Designing a minibinder against a Streptococcus phage protein

An arginine near the start of a β-strand marks this site on a Streptococcus phage protein, offering both a positive charge and a long hydrocarbon stem. The binder is an 85-residue miniprotein. All structures and outcomes here are a structural model's predictions, plausible but untested by experiment.

Target sequence: MNRKYKTKGTQEPTPRIRVAREHYERIIDLADECDMKLIDVLNQLLDFALEYAEVEEIQIPVKSLRVGGEKDGDD

Starting binder: MSDEEIEALVRRLLKNYPELAEYEDELIIEARQLYKELKAGENLDSNYAEIFSSGKVAEQSASKSRLFQYMIEDIIAELRRELNQ

Computed backbone of the complex, before any changes:
Amino acid sequence: MNRKYKTKGTQEPTPRIRVAREHYERIIDLADECDMKLIDVLNQLLDFALEYAEVEEIQIPVKSLRVGGEKDGDD
Amino acid sequence: MSDEEIEALVRRLLKNYPELAEYEDELIIEARQLYKELKAGENLDSNYAEIFSSGKVAEQSASKSRLFQYMIEDIIAELRRELNQ
């Protein structure tokens, strides 16, 4: 009977983020030292790091074989 | 392994972590999810750890978060043992 109703709405797992163990250990040490929650430390670090993130478009030349000529108008 | 067996596993392991008693329901739910992941062949590698992003678990102090992660790792180890039988 005690397993009767933990209710359907409470059966979802807590959302989580997997991080490399090395990063986890550094983050939790900071949280402990600063008396902060683990997720708050992570978010502060991400806030800083994401200001420096940039999307870069790079062009990578490739070689291809072409046989025959091209027509006027090209394809 | 049945849901009842997973609950019993969590309650047994909680004796080693009395500070986490208030999270029994959360741990049971997590253990069921971890079992599904292990059965599906997911790699729950010890080179990774979990940071919980919301809810009651995310509000834990750093010291409880350490214990919570140790408890999760103990759960994974026991679940792996059951799957290898």
């Amino acid at each position: 009977m005690n397993r009767k109703y933990k209710t359907k709405g409470t059966q979802e797992p807590t959302p989580r983020i997997r991080v490399a163990r090395e990063h986890y250990e550094r983050i939790i040490d900071l949280a402990d030292e600063c008396d902060m929650k683990l997720i708050d430390v992570l978010n502060q670090l991400l806030d800083f790091a994401l200001e420096y993130a940039e999307v870069e478009e790079i062009q990578i030349p490739v070689k291809s074989l072409r046989v025959g000529g091209e027509k006027d108008g090209d394809d | 392994m049945s849901d009842e067996e997973i609950e019993a596993l969590v309650r047994r392991l909680l004796k080693n972590y009395p500070e986490l008693a208030e999270y029994e329901d959360e741990l049971i739910i997590e253990a069921r999810q971890l079992y599904k992941e292990l059965k599906a062949g997911e790699n729950l590698d010890s080179n990774y750890a979990e940071i919980f992003s919301s809810g009651k678990v995310a509000e834990q102090s750093a010291s409880k978060s350490r214990l919570f992660q140790y408890m999760i790792e103990d759960i994974i180890a026991e679940l792996r043992r059951e799957l290898n039988q």

That arginine is the target's R16. Binder residues 48–52 form a strand alongside the target's R16–A20, with binder helices on either side. Substitutions always refer to the binder, and each candidate is made from and compared with the reference, the best design so far.

What does L34Q do in the binder's second helix? It is expected to hurt. Leucine only grazes the target's R16, yet with glutamine the model cannot place the binder reliably. The leucine may support the binder's own fold.

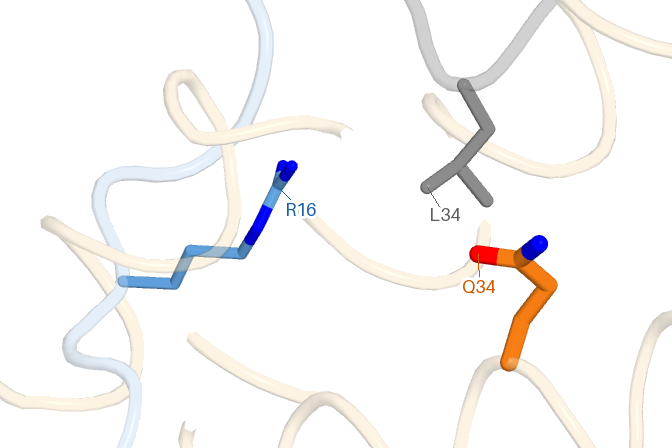
L34Q overlaid on the earlier pose near target R16, with the old side chain gray, the new one orange and target residues blue. In every panel, a dashed line is a polar contact in that particular model; the text follows the consensus of the predictions, so the two can differ.

How does S65T fare in the third helix? It underperforms in silico. Serine lies at the edge of the target's Y24, I28 and L38, while threonine yields no dependable complex. Its branched side chain may suit the helix less well.

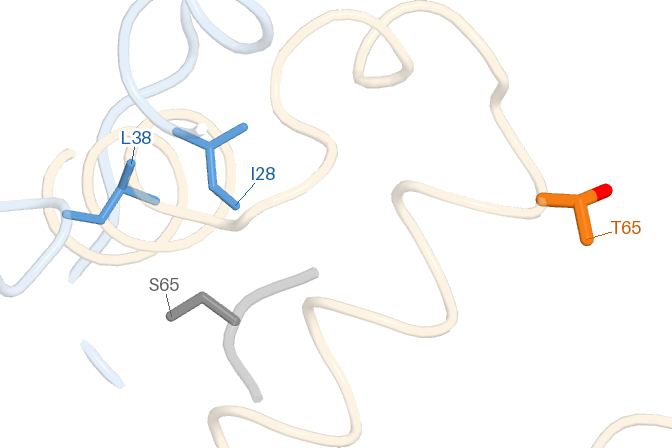
S65T overlaid on the earlier pose, with target I28 and L38.

What if E37Q, S53I and R66Y come together? They are expected to hurt, and the binding mode becomes uncertain. Originally, E37 forms a salt bridge with the target's R16, S53 hydrogen-bonds to its P15 backbone, and R66 rests on its I28 while pairing with D29 and D32. Losing those charges or the hydroxyl could be responsible.

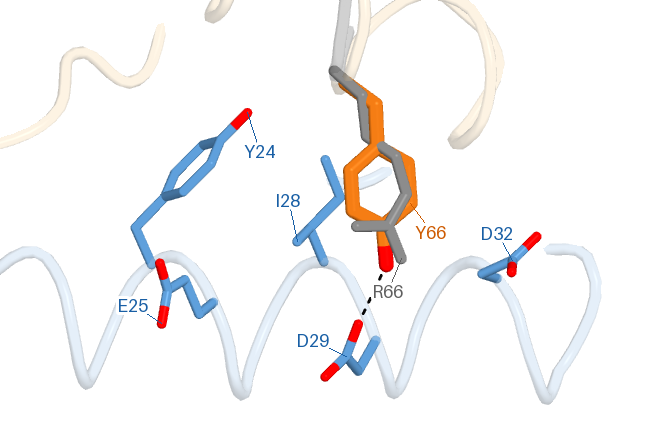
R66Y with target Y24, E25, I28, D29 and D32.

What about S46D, Y48F and Q60W? This candidate underperforms in silico, with no trustworthy placement. In the reference, the backbone of S46 bonds to the target's R21, Y48 lies across R18–A20, and Q60 skims K37. No single substitution can be blamed.

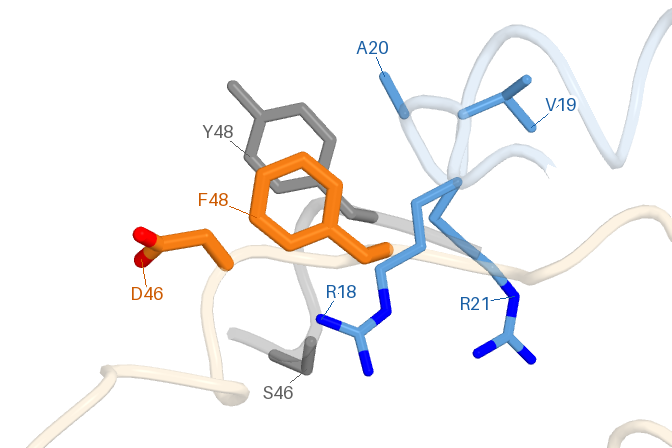
Y48F and S46D with target R18, V19, A20 and R21.

How do S54D and A62S compare? The pair is expected to hurt, leaving the complex unresolved. S54 only brushes the target's T14 and P15, but A62 sits against its A31 and D32, where a more polar side chain may fit poorly.

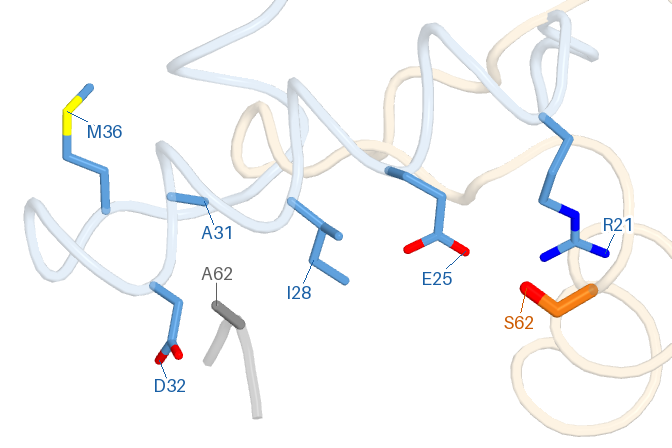
A62S overlaid on the earlier pose, near target I28, A31 and D32.

What happens when E50D shortens an acid on the binder's strand? It underperforms in silico. Glutamate lies against the target's R16 and R18 and forms salt bridges with them. Aspartate keeps the charge but gives no reliable pose, suggesting that reach or strand preference matters.

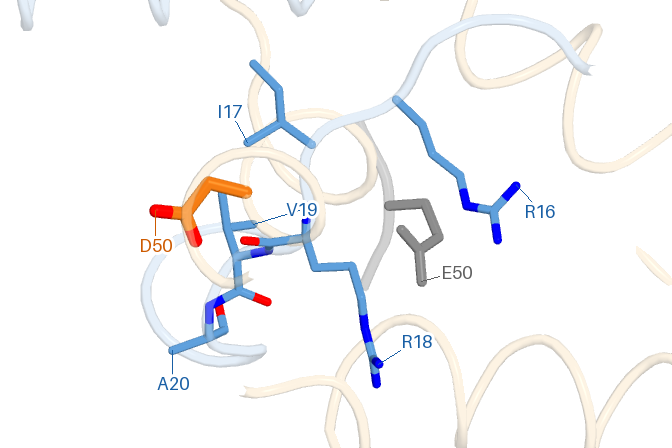
E50D overlaid on the earlier pose, with target R16 through A20.

What follows from L34F, F52E and Q69E? They are expected to hurt, and the model settles on no clear arrangement. Besides altering L34 near the target's R16, they remove the ring covering its T14 and R16 and put a charge where Q69 meets its Y24. Any of these might contribute.

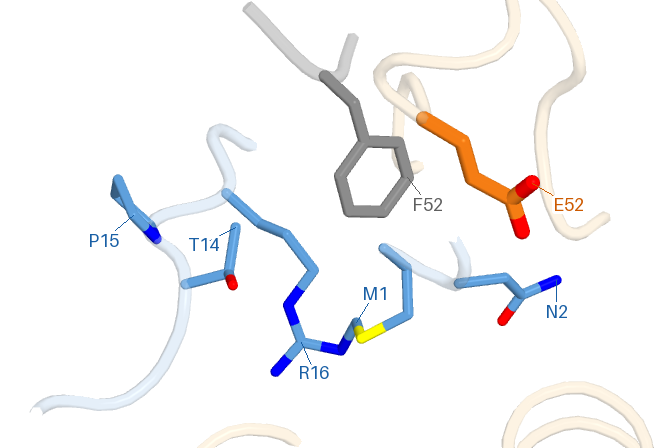
F52E with target T14, P15 and R16.

What do D3E, K36Q and F52Y bring? The candidate outperforms in silico by a wide margin and becomes the reference. Positions 3 and 36 make no lasting target contact before or after, and tyrosine covers the target's T14 and R16 as phenylalanine did. Elsewhere, binder E30 settles against R16, Y48 gains a backbone bond to R21, and S65 meets L38, while the E30 bond to T14 and the R66 pairing with D32 disappear. These shifts do not reveal which substitution matters.

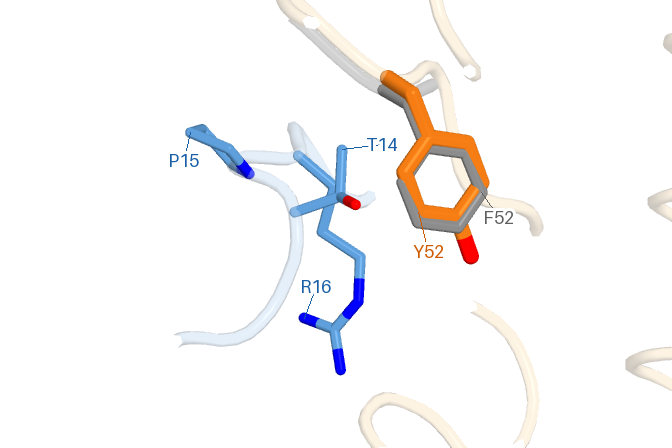
F52Y with target T14, P15 and R16.

Where do L34F and Q60N lead? They are expected to hurt badly. Phenylalanine presses on the target's R16 more than leucine did, while position 60 still skims K37. Binder E30 loses its packing on R16, E37 its salt bridge with R18, and Y48 its bond to R21. The ring may crowd its neighbours.

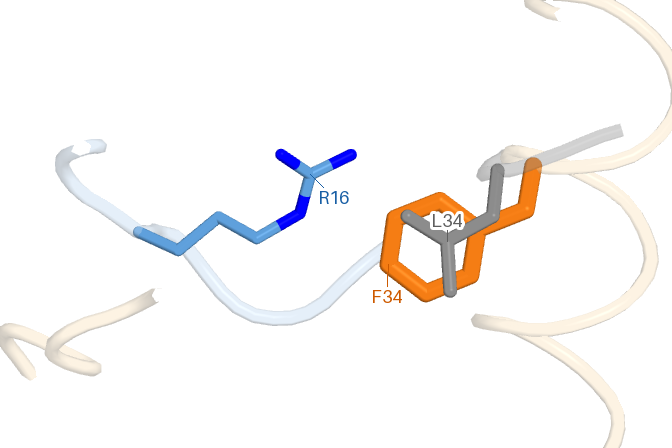
L34F with target R16.

What is the effect of D25R, E30R and E50D? The trio underperforms severely in silico. Position 25 loses a faint contact with the target's K8, and D50 still pairs with its arginines. R30, however, replaces a salt bridge to R16 with a positive charge close to both R16 and R18. Repulsion is a likely contributor.

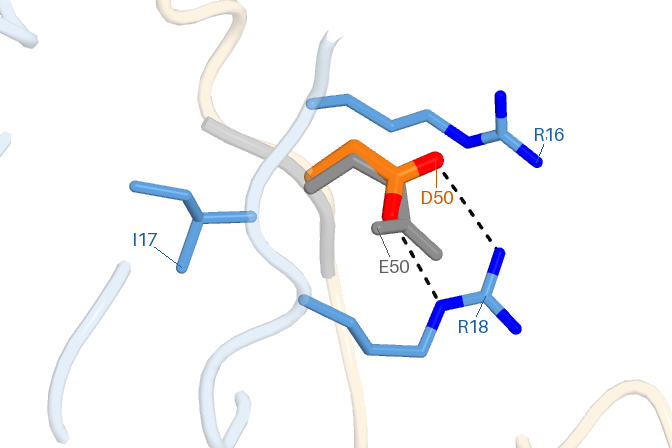
E50D with target R16, I17 and R18.

How do L34I and S65G perform? They are expected to hurt greatly, and no convincing complex emerges. Glycine removes the side chain resting on the target's L38 and may loosen the helix, while isoleucine reshapes the position beside its R16.

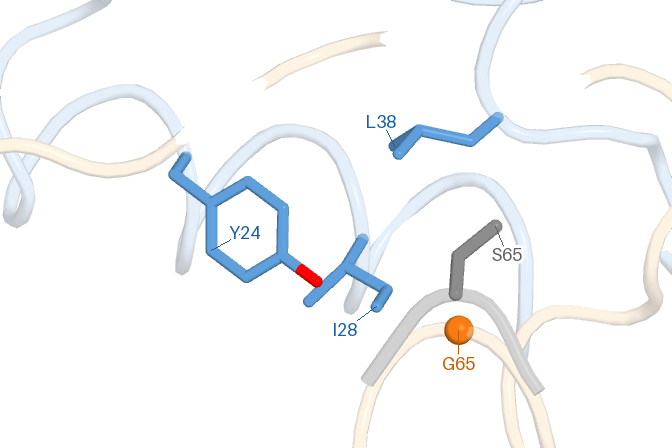
S65G with target Y24, I28 and L38.

What comes of L44W, Y48M and Y52F? The candidate roughly ties in silico, so the reference stays. Tryptophan, like leucine, hardly reaches the target's R18. Methionine keeps tyrosine's contacts with R18, V19 and R21 and adds A20, while phenylalanine still covers T14 and R16. Unless effects cancel, the hydroxyl of Y52 seems dispensable.

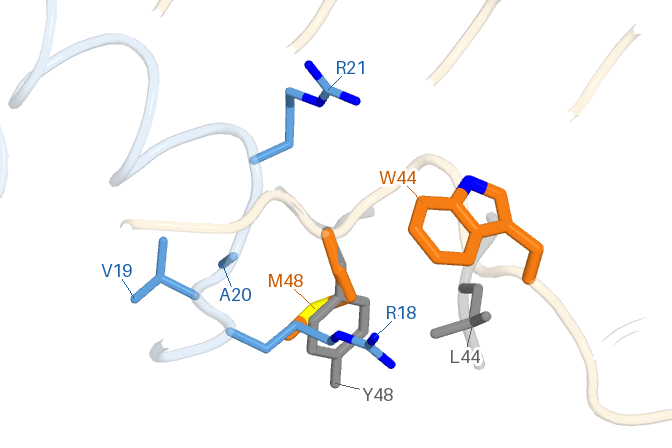
Y48M and L44W with target R18 through R21.

What does E50F do beside the target's arginines? It is expected to help, and it is carried forward. Glutamate lay on R16 and paired with R18, whereas phenylalanine lies against both. Binder N43 gains a backbone bond to R18, although E37 loses its salt bridge there and R66 its own with the target's E25. The ring probably covers the arginine stems and may add cation–π attraction, which aspartate could not provide.

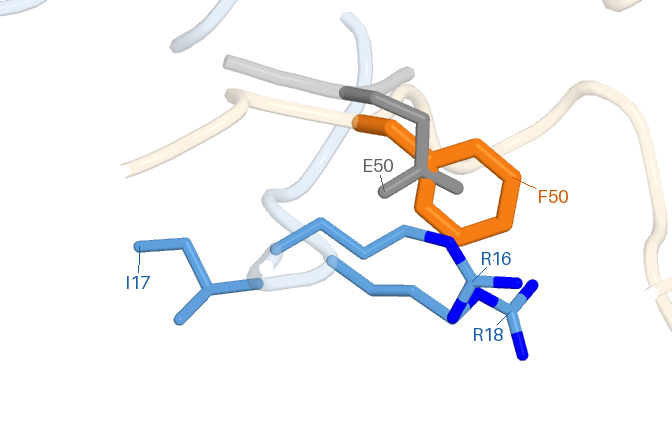
E50F with target R16, I17 and R18.

How about E37Q with Q60M? The pair underperforms in silico. The salt bridge to the target's R16 becomes a hydrogen bond, and methionine remains marginal at K37. Binder Y48 also loses its bond to R21, and V57 its contact with T14. The missing charge is a plausible cause, though it is not isolated.

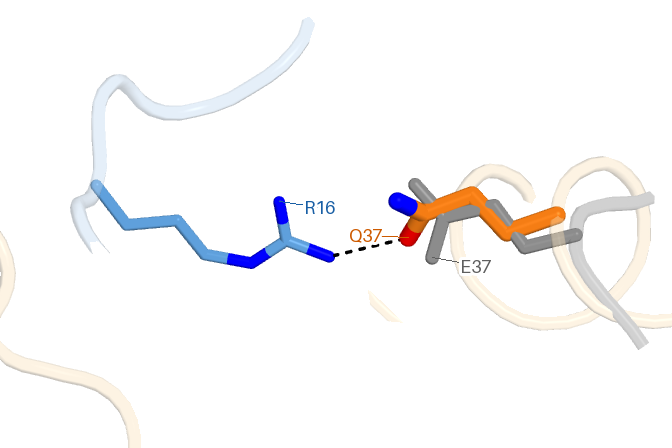
E37Q with target R16.

What results from I29S, E30K and N43A? They are expected to hurt substantially, with the binder's position left in doubt. In the reference, I29 rests on the target's Q11 and P13, E30 pairs with R16, and the N43 backbone bonds to R18. Reduced hydrophobic cover and a positive charge near R16 could both be costly.

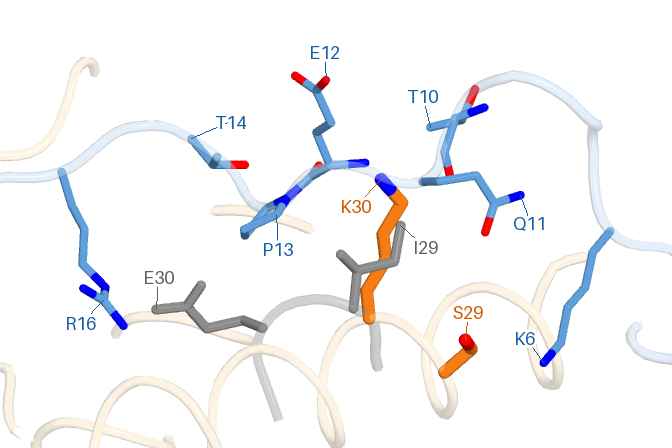
E30K and I29S overlaid on the earlier pose, near target Q11, P13 and R16.

What do D45E and S46D change in the loop before the strand? They are expected to make little difference and are not kept. Position 45 loses a glancing contact with the target's R18. Position 46 retains its bond to R21, which uses the backbone and so need not depend on serine.

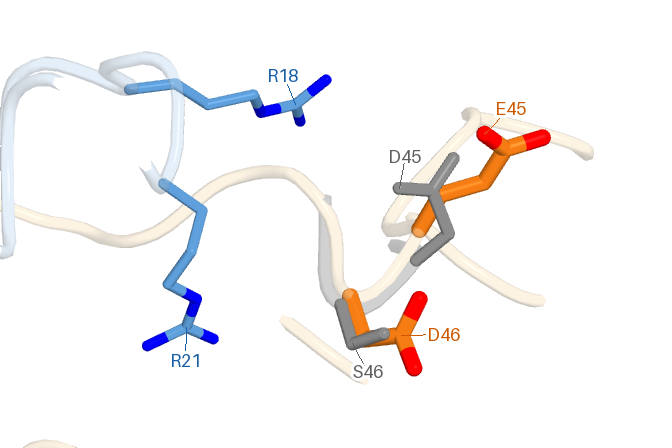
S46D and D45E with target R18 and R21.

What does E59G do in the loop after the strand? It performs about equally in silico, leaving the reference unchanged. The salt bridge to the target's K37 disappears, while binder R66 gains one with the target's E25. The lost pairing may be worth little, or may be compensated.

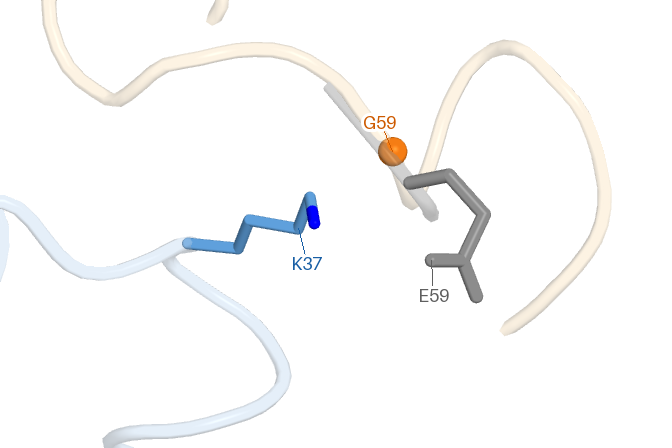
E59G with target K37.

How do S53T and I72V fare? They outperform in silico and form the new reference. Threonine preserves serine's hydrogen bonds to the backbone of the target's P15 and adds packing against R16, I17 and I39. Position 72 has no persistent target contact either way. The added methyl beside a retained hydroxyl is the likelier explanation, though the substitutions are not separated.

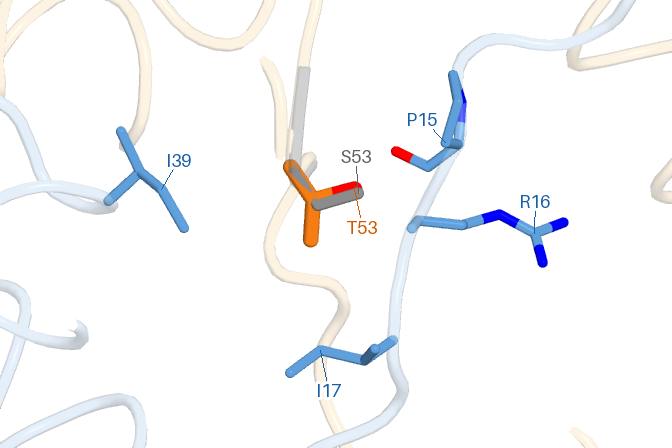
S53T with target P15, R16, I17 and I39.

This candidate is the best overall. It carries D3E, K36Q, E50F, F52Y, S53T and I72V, far outperforms the start in silico, and has a confidently predicted interface.

Final binder: MSEEEIEALVRRLLKNYPELAEYEDELIIEARQLYQELKAGENLDSNYAFIYTSGKVAEQSASKSRLFQYMVEDIIAELRRELNQ

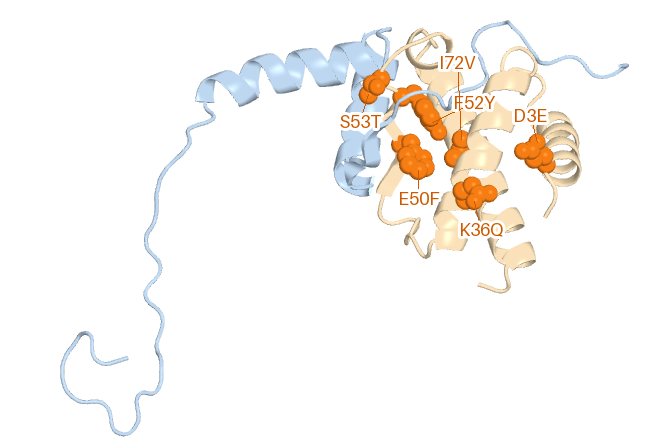
The final complex, with the target pale blue, the binder pale orange and side chains that differ from the start as orange spheres.

The predictions favor a binder that pairs backbones with the target's P15–R21 stretch, with A49 against its Y24 and hydrophobic I51 against its V19, L38 and L42. They favor aromatic rings at binder positions 50 and 52 over the target's T14, R16 and R18, and threonine at 53 to combine hydrogen bonding with packing. Acids at 30 and 37 appear to suit R16, though that evidence comes from combined substitutions. On the flanks, the best design keeps I29 on the target's T10–P13 loop, small A62 against its A31, and R66 facing its D29 and D32.

Binder positions 44–46, 48 and 59 look more tolerant. The predictions argue against a positive charge at 30, aspartate at 50, and the replacements tried for L34 and S65, even though those side chains make little contact with the target.